# Nanobody design against a Chitinophaga HPt domain-containing protein

Target: MSDALYQPRFEFDTRLDSSLYLTYEQNECYALVVFENYVASIQLKLAELEDAVSDKDVSKIDLLAHAHISTYNYVGLSHIAEIMREIRHRVNTYDWDHVKHLTEQARVQTEDASPIISQELERLQLFIKNNQL

Starting nanobody, numbered sequentially: DVQLVESGGGLVQPGGSLRLSCAASGDVSDVDLMGWYRQAPGKQRELVATIFDFRVTYYADSVKGRFTISRDNAKNTVYLQMNSLRPEDTAVYYCNAIADDDDDGPKQYWGQGTLVTVSS

Structure prediction before any mutation:
Amino acid sequence: MSDALYQPRFEFDTRLDSSLYLTYEQNECYALVVFENYVASIQLKLAELEDAVSDKDVSKIDLLAHAHISTYNYVGLSHIAEIMREIRHRVNTYDWDHVKHLTEQARVQTEDASPIISQELERLQLFIKNNQL
Amino acid sequence: DVQLVESGGGLVQPGGSLRLSCAASGDVSDVDLMGWYRQAPGKQRELVATIFDFRVTYYADSVKGRFTISRDNAKNTVYLQMNSLRPEDTAVYYCNAIADDDDDGPKQYWGQGTLVTVSS
């Protein structure tokens, strides 16, 4: 029994972790939604976390860092998602020097990733349009 | 684990409307991405609509302007409002969810489906 021919699938830039994308079967339309959400929200989300860290608000830092894990993971920035997990561990022991450092590191790495993510979103939009998805 | 239960399917005349619901239960705190697929007899399952963070949406071209997806995060429920229904919308509609569990990593879940029949 022959299966239908596989359509060409969108592949993430190799610098991005595609494990979550593979879990939802390389659904380009789902990827589009998560990349659009990331671009629209990440600067505000990171600023909110930075403000919470400045205020030393333990419960708010924990809540925000937890929410950011998924935001980074869906776009394949798993190394930054891991920074968010580390922030959660450190804030629970009141390790403010590490929490501050990790938050600054997350900012730097988020900015470093910005051109990669912007290019990926544009590539994904074109792929979807060109394949009538 | 997450369980998805669809409801709201049925028989409707062309031009009519239906509202599908998909309630998520279980370990729902990590459910980020929800969507609707449909499968007509003899056809492959196709994505109809998807929603992330209840504002970022995608629609298949065949349903744009007629269908609206929405999400009530407090109830962990996604809806598909289907207006101006056509016979070609006849299908089993399936709810889908993606969760990124802190402990177990990403997982995909499917409902059992709800039948929508558009016929005179």

All structures and binding outcomes here are computed predictions, untested by experiment.

## Asp30 to Arg, Pro106 to Asp

All told, this variant is predicted to bind more weakly than the starting design, which remains the template. Binder Asp30 only grazes the target's His66, while binder Pro106 rests against its Leu20 and Thr23. A carboxylate may suit that leucine poorly, but the variant has no reliable pose to confirm this.

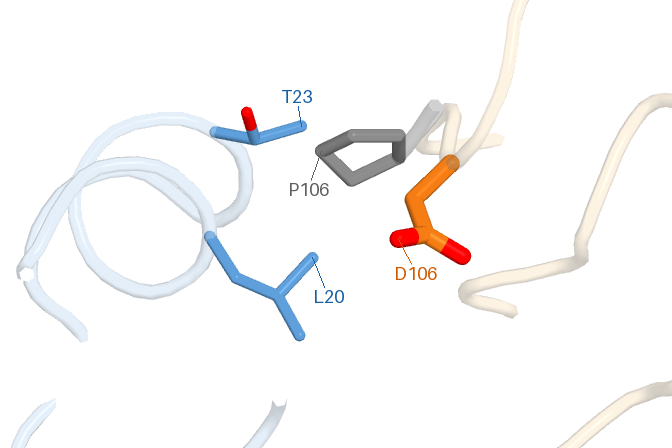
Pro106 to Asp near target Leu20 and Thr23, with the old side chain gray, the new orange and target residues blue. Each close-up shows one of several predicted models, with close polar atoms joined by dashes; the text counts only contacts that most of the models share.

## Leu33 to Glu, Asp102 to Leu

One would expect this variant to bind far more tightly, and it becomes the template. In CDR1, Leu33 only packs against the target's Tyr30; glutamate packs against and hydrogen-bonds to both Tyr30 and Tyr74, plausibly through their hydroxyls. In CDR3, Leu102 trades a hydrogen bond to target His66 and a salt bridge to Arg88 for packing against Arg85. The pose also shifts, so neither mutation earns sole credit.

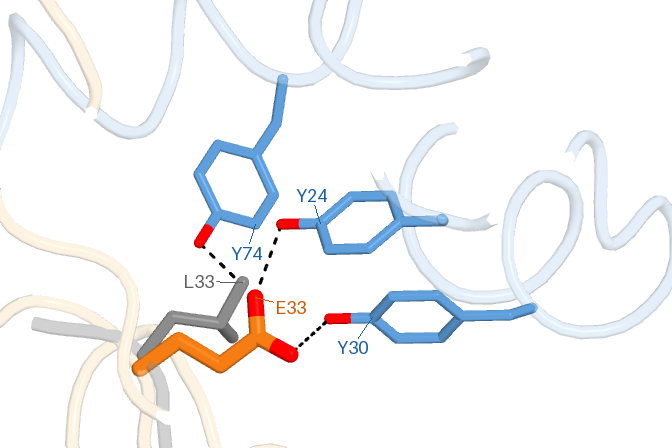
Leu33 to Glu among target Tyr24, Tyr30 and Tyr74.

## Phe54 to Thr, Asp101 to Gly

These mutations make the nanobody a much poorer predicted binder than the template. Neither original residue makes a firm contact, and Gly101 gains a backbone hydrogen bond to the target's Arg85. However, binder Asp53 loses its salt bridge to target Lys45, which may contribute.

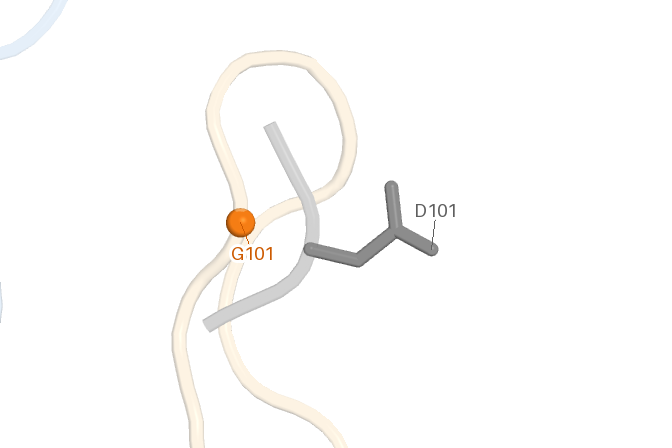
Asp101 to Gly, with no target residue close enough to draw.

## Thr50 to Ser, Asp53 to Gly

Grafting this CDR2 pair onto the template greatly loosens its modelled grip. Serine keeps threonine's packing against the target's Tyr30 and adds a hydrogen bond. Glycine removes the salt bridge to target Lys45, and binder Phe52 trades target Val34 for Ser70. The lost charge pair is a plausible cause.

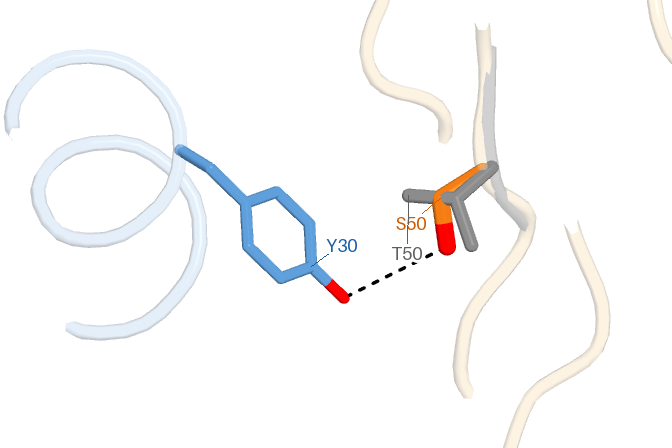
Thr50 to Ser beside target Tyr30.

## Tyr58 to Leu, Ile98 to Asn

Overall, this variant is predicted to bind far more weakly. Leucine packs against the target's Cys29 and Tyr30, as tyrosine does. Asn98 replaces isoleucine's glancing contacts with a hydrogen bond to target Tyr24. The contacts alone do not explain the drop.

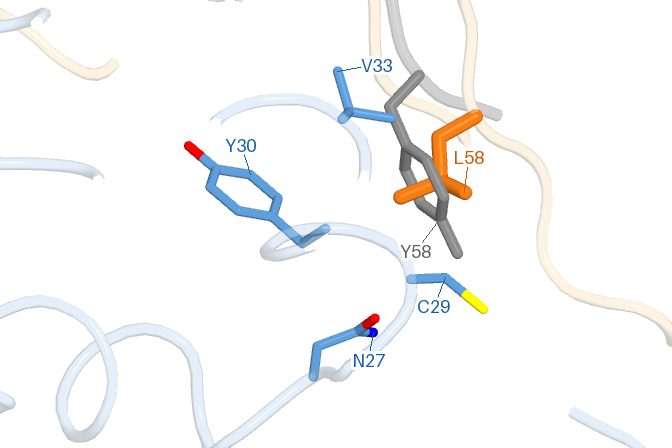
Tyr58 to Leu near target Asn27, Cys29, Tyr30 and Val33.

## Asp30 to Asn, Asp32 to Asn

One would expect weaker binding from this variant than from the template. Asn30 keeps the hydrogen bond to the target's His66, and Asn32 adds one to the existing packing against target Ser70. Since the contacts survive, the loss of two negative charges from CDR1 may be what matters.

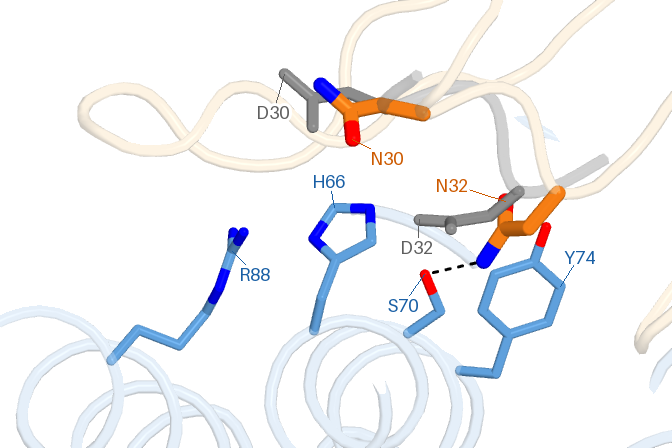
Asp30 to Asn and Asp32 to Asn near target His66, Ser70, Tyr74 and Arg88.

## Phe52 to Gly, Val56 to Leu

Relative to the template, these mutations give a poorer predicted binder. Phe52 lies against the target's Tyr30, Val33, Val34, Asn37 and Tyr74, a largely hydrophobic patch that glycine cannot fill. Leu56 keeps valine's contact with target Asn37 and adds Val33, apparently too little to compensate. The salt bridge from binder Asp53 to target Lys45 also disappears.

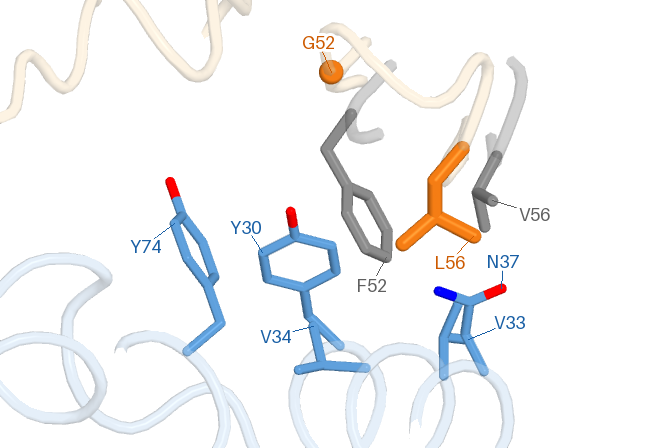
Phe52 to Gly and Val56 to Leu near target Tyr30, Val33, Val34, Asn37 and Tyr74.

## Tyr58 to Ile, Ile98 to Val

Adding these mutations sharply weakens the modelled grip. Both shrink a side chain: Tyr58 packs against the target's Cys29 and Tyr30, while Ile98 brushes its Leu20, Thr23 and Tyr74. The variant's pose is too uncertain to show what replaces those contacts.

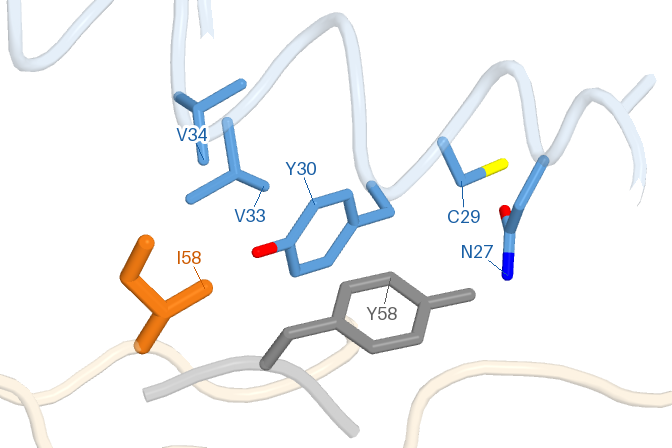
Tyr58 to Ile near target Cys29, Tyr30 and Val33.

## Asp30 to Tyr, Glu33 to Val

In sum, this variant is predicted to bind far more weakly. The tyrosine packs against the target's His66 without aspartate's hydrogen bond. The valine still touches target Tyr74 but loses glutamate's hydrogen bonds to Tyr30 and Tyr74. Binder Asp53 also parts from target Lys45. Packing seems a poor substitute for these polar links.

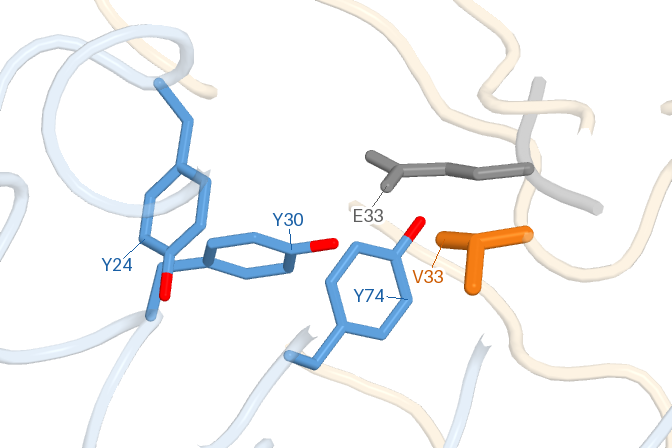
Glu33 to Val among target Tyr24, Tyr30 and Tyr74.

## Asp30 to Ser, Gln108 to Ser

One would expect this variant to bind less tightly than the template. Binder Asp30 hydrogen-bonds to the target's His66, and Gln108 in CDR3 packs against its Thr23. Each serine only skims its partner, probably because it is too short.

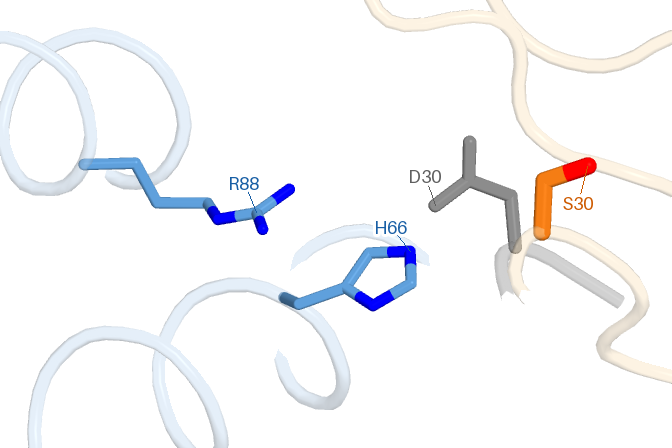
Asp30 to Ser near target His66 and Arg88.

## Thr57 to Met, Ile98 to Trp

This pair makes the nanobody a far poorer predicted binder. Thr57 just reaches the target's Val33, and Ile98 sits loosely by its Leu20, Thr23 and Tyr74. Tryptophan might crowd that space, but without a dependable pose this is conjecture.

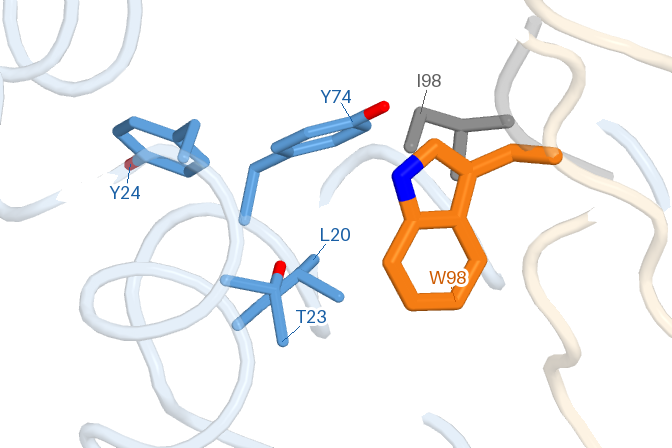
Ile98 to Trp near target Leu20, Thr23, Tyr24 and Tyr74.

## Thr57 to Ile, Asp100 to Pro

Grafting these mutations onto the template improves its modelled grip, and both are carried forward. Ile57, like threonine, only grazes the target's Val33. Asp100 packs against target Ile69 and forms a salt bridge with Arg85; proline instead packs against Leu20 and Tyr74. Neighbouring binder Asp101 takes over both former partners. Proline may steady CDR3 while supplying nonpolar surface, though its effect is not isolated.

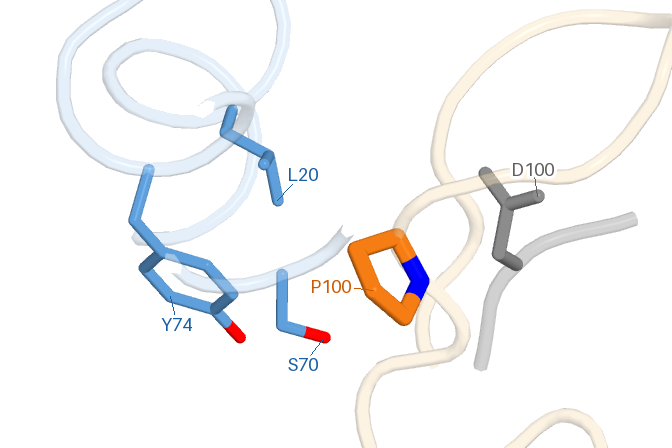
Asp100 to Pro near target Leu20, Ser70 and Tyr74.

## Val56 to Leu, Asp101 to Gly

All told, this variant is predicted to bind far more weakly than the new template. Leu56 again adds the target's Val33. Asp101 packs against target Ile69, hydrogen-bonds to Asn73 and pairs with Arg85, whereas glycine offers only a backbone hydrogen bond to Arg85. Binder Asp103 picks up the salt bridge, apparently without making up the loss. Both Gly101 variants fare badly, perhaps partly through added loop flexibility.

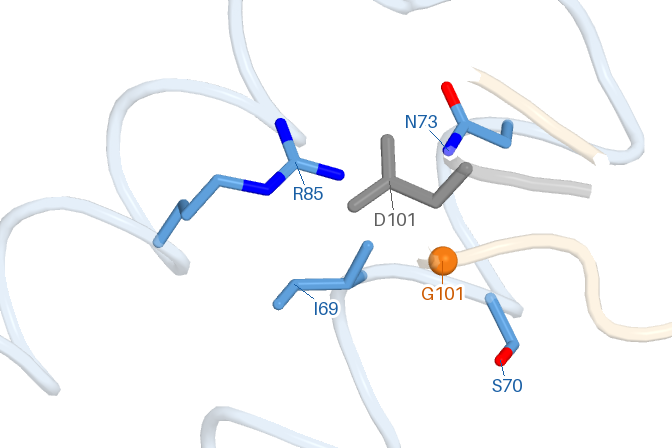
Asp101 to Gly near target Ile69, Ser70, Asn73 and Arg85.

## Arg55 to Asp, Gln108 to Arg

One would expect this variant to bind far less tightly. Asp55 removes a positive charge near the target's Lys45 but forms no lasting contact. Arg108, like glutamine, packs against and hydrogen-bonds to target Thr23, and also reaches Tyr24. Elsewhere, binder Glu33 loses packing against target Tyr30 while gaining Tyr24, and binder Asp101 loses its bond to target Asn73. These rearrangements may outweigh any relief from repulsion.

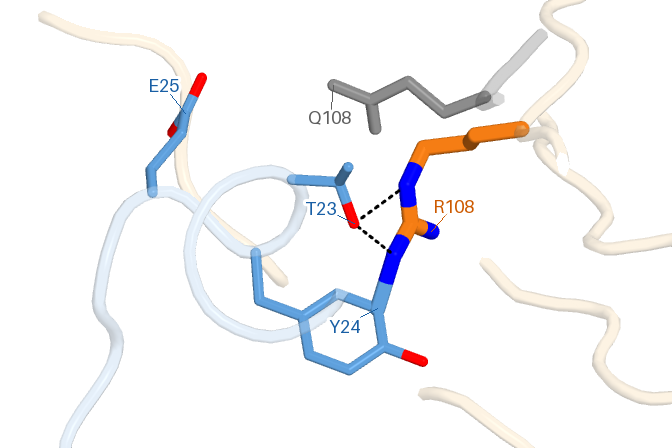
Gln108 to Arg near target Thr23, Tyr24 and Glu25.

## Val56 to Leu, Asp104 to Gly

Relative to the template, these mutations give a better predicted binder, and both are kept. Leu56 packs against the target's Glu36 as well as Asn37. Asp104 has no stable contact, while glycine lightly brushes target His66, Ile69, Ser70, Asn73 and Arg85. The pose shifts, and binder Phe52 gains packing against target Tyr30 and Val33. Leu56 also appears in two losing variants, so glycine may be helping CDR3 settle, but no variant tests it alone.

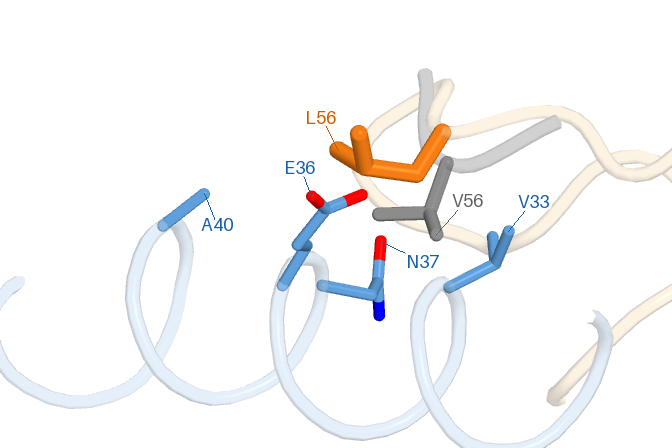
Val56 to Leu near target Val33, Glu36, Asn37 and Ala40.

## The resulting design

This last variant is the best overall, with a confidently modelled interface and far stronger predicted binding than the start. It carries Glu33, Leu56, Ile57, Pro100, Leu102 and Gly104.

Final sequence: DVQLVESGGGLVQPGGSLRLSCAASGDVSDVDEMGWYRQAPGKQRELVATIFDFRLIYYADSVKGRFTISRDNAKNTVYLQMNSLRPEDTAVYYCNAIAPDLDGGPKQYWGQGTLVTVSS

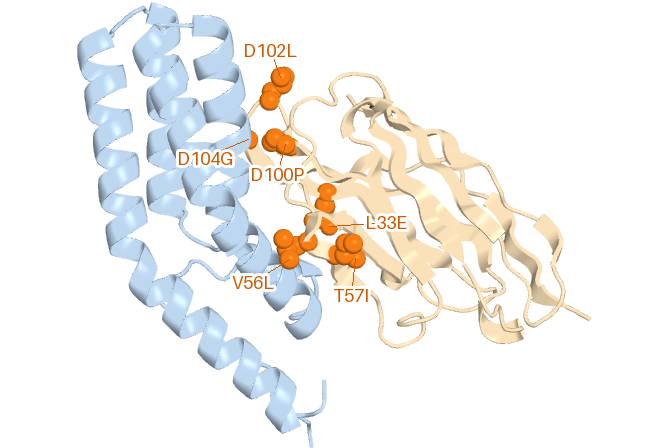
The final complex, with the target pale blue, the binder pale orange and mutated side chains as orange spheres.

## What the target wants

The predictions favor covering the target's helical patch at Tyr30, Val33, Val34, Asn37 and Tyr74 with aromatic binder residues Phe52 and Tyr58, flanked by Leu47, Thr50, Phe54 and Leu56.

They also favor well-placed acids: binder Glu33 for the target's Tyr30 and Tyr74, Asp30 for its His66, Asp32 for its Ser70 and Asp53 for its Lys45. In CDR3, compact Pro100 packs against target His66 and Ser70, while the backbone of binder residues 101 to 103 hydrogen-bonds to target His66, Arg88 and Arg85.

They disfavor neutralizing those acids, placing glycine at binder positions 52, 53 or 101, and the replacements tried for Tyr58 and Ile98. Because every mutation comes in a pair, each single-position preference remains an inference.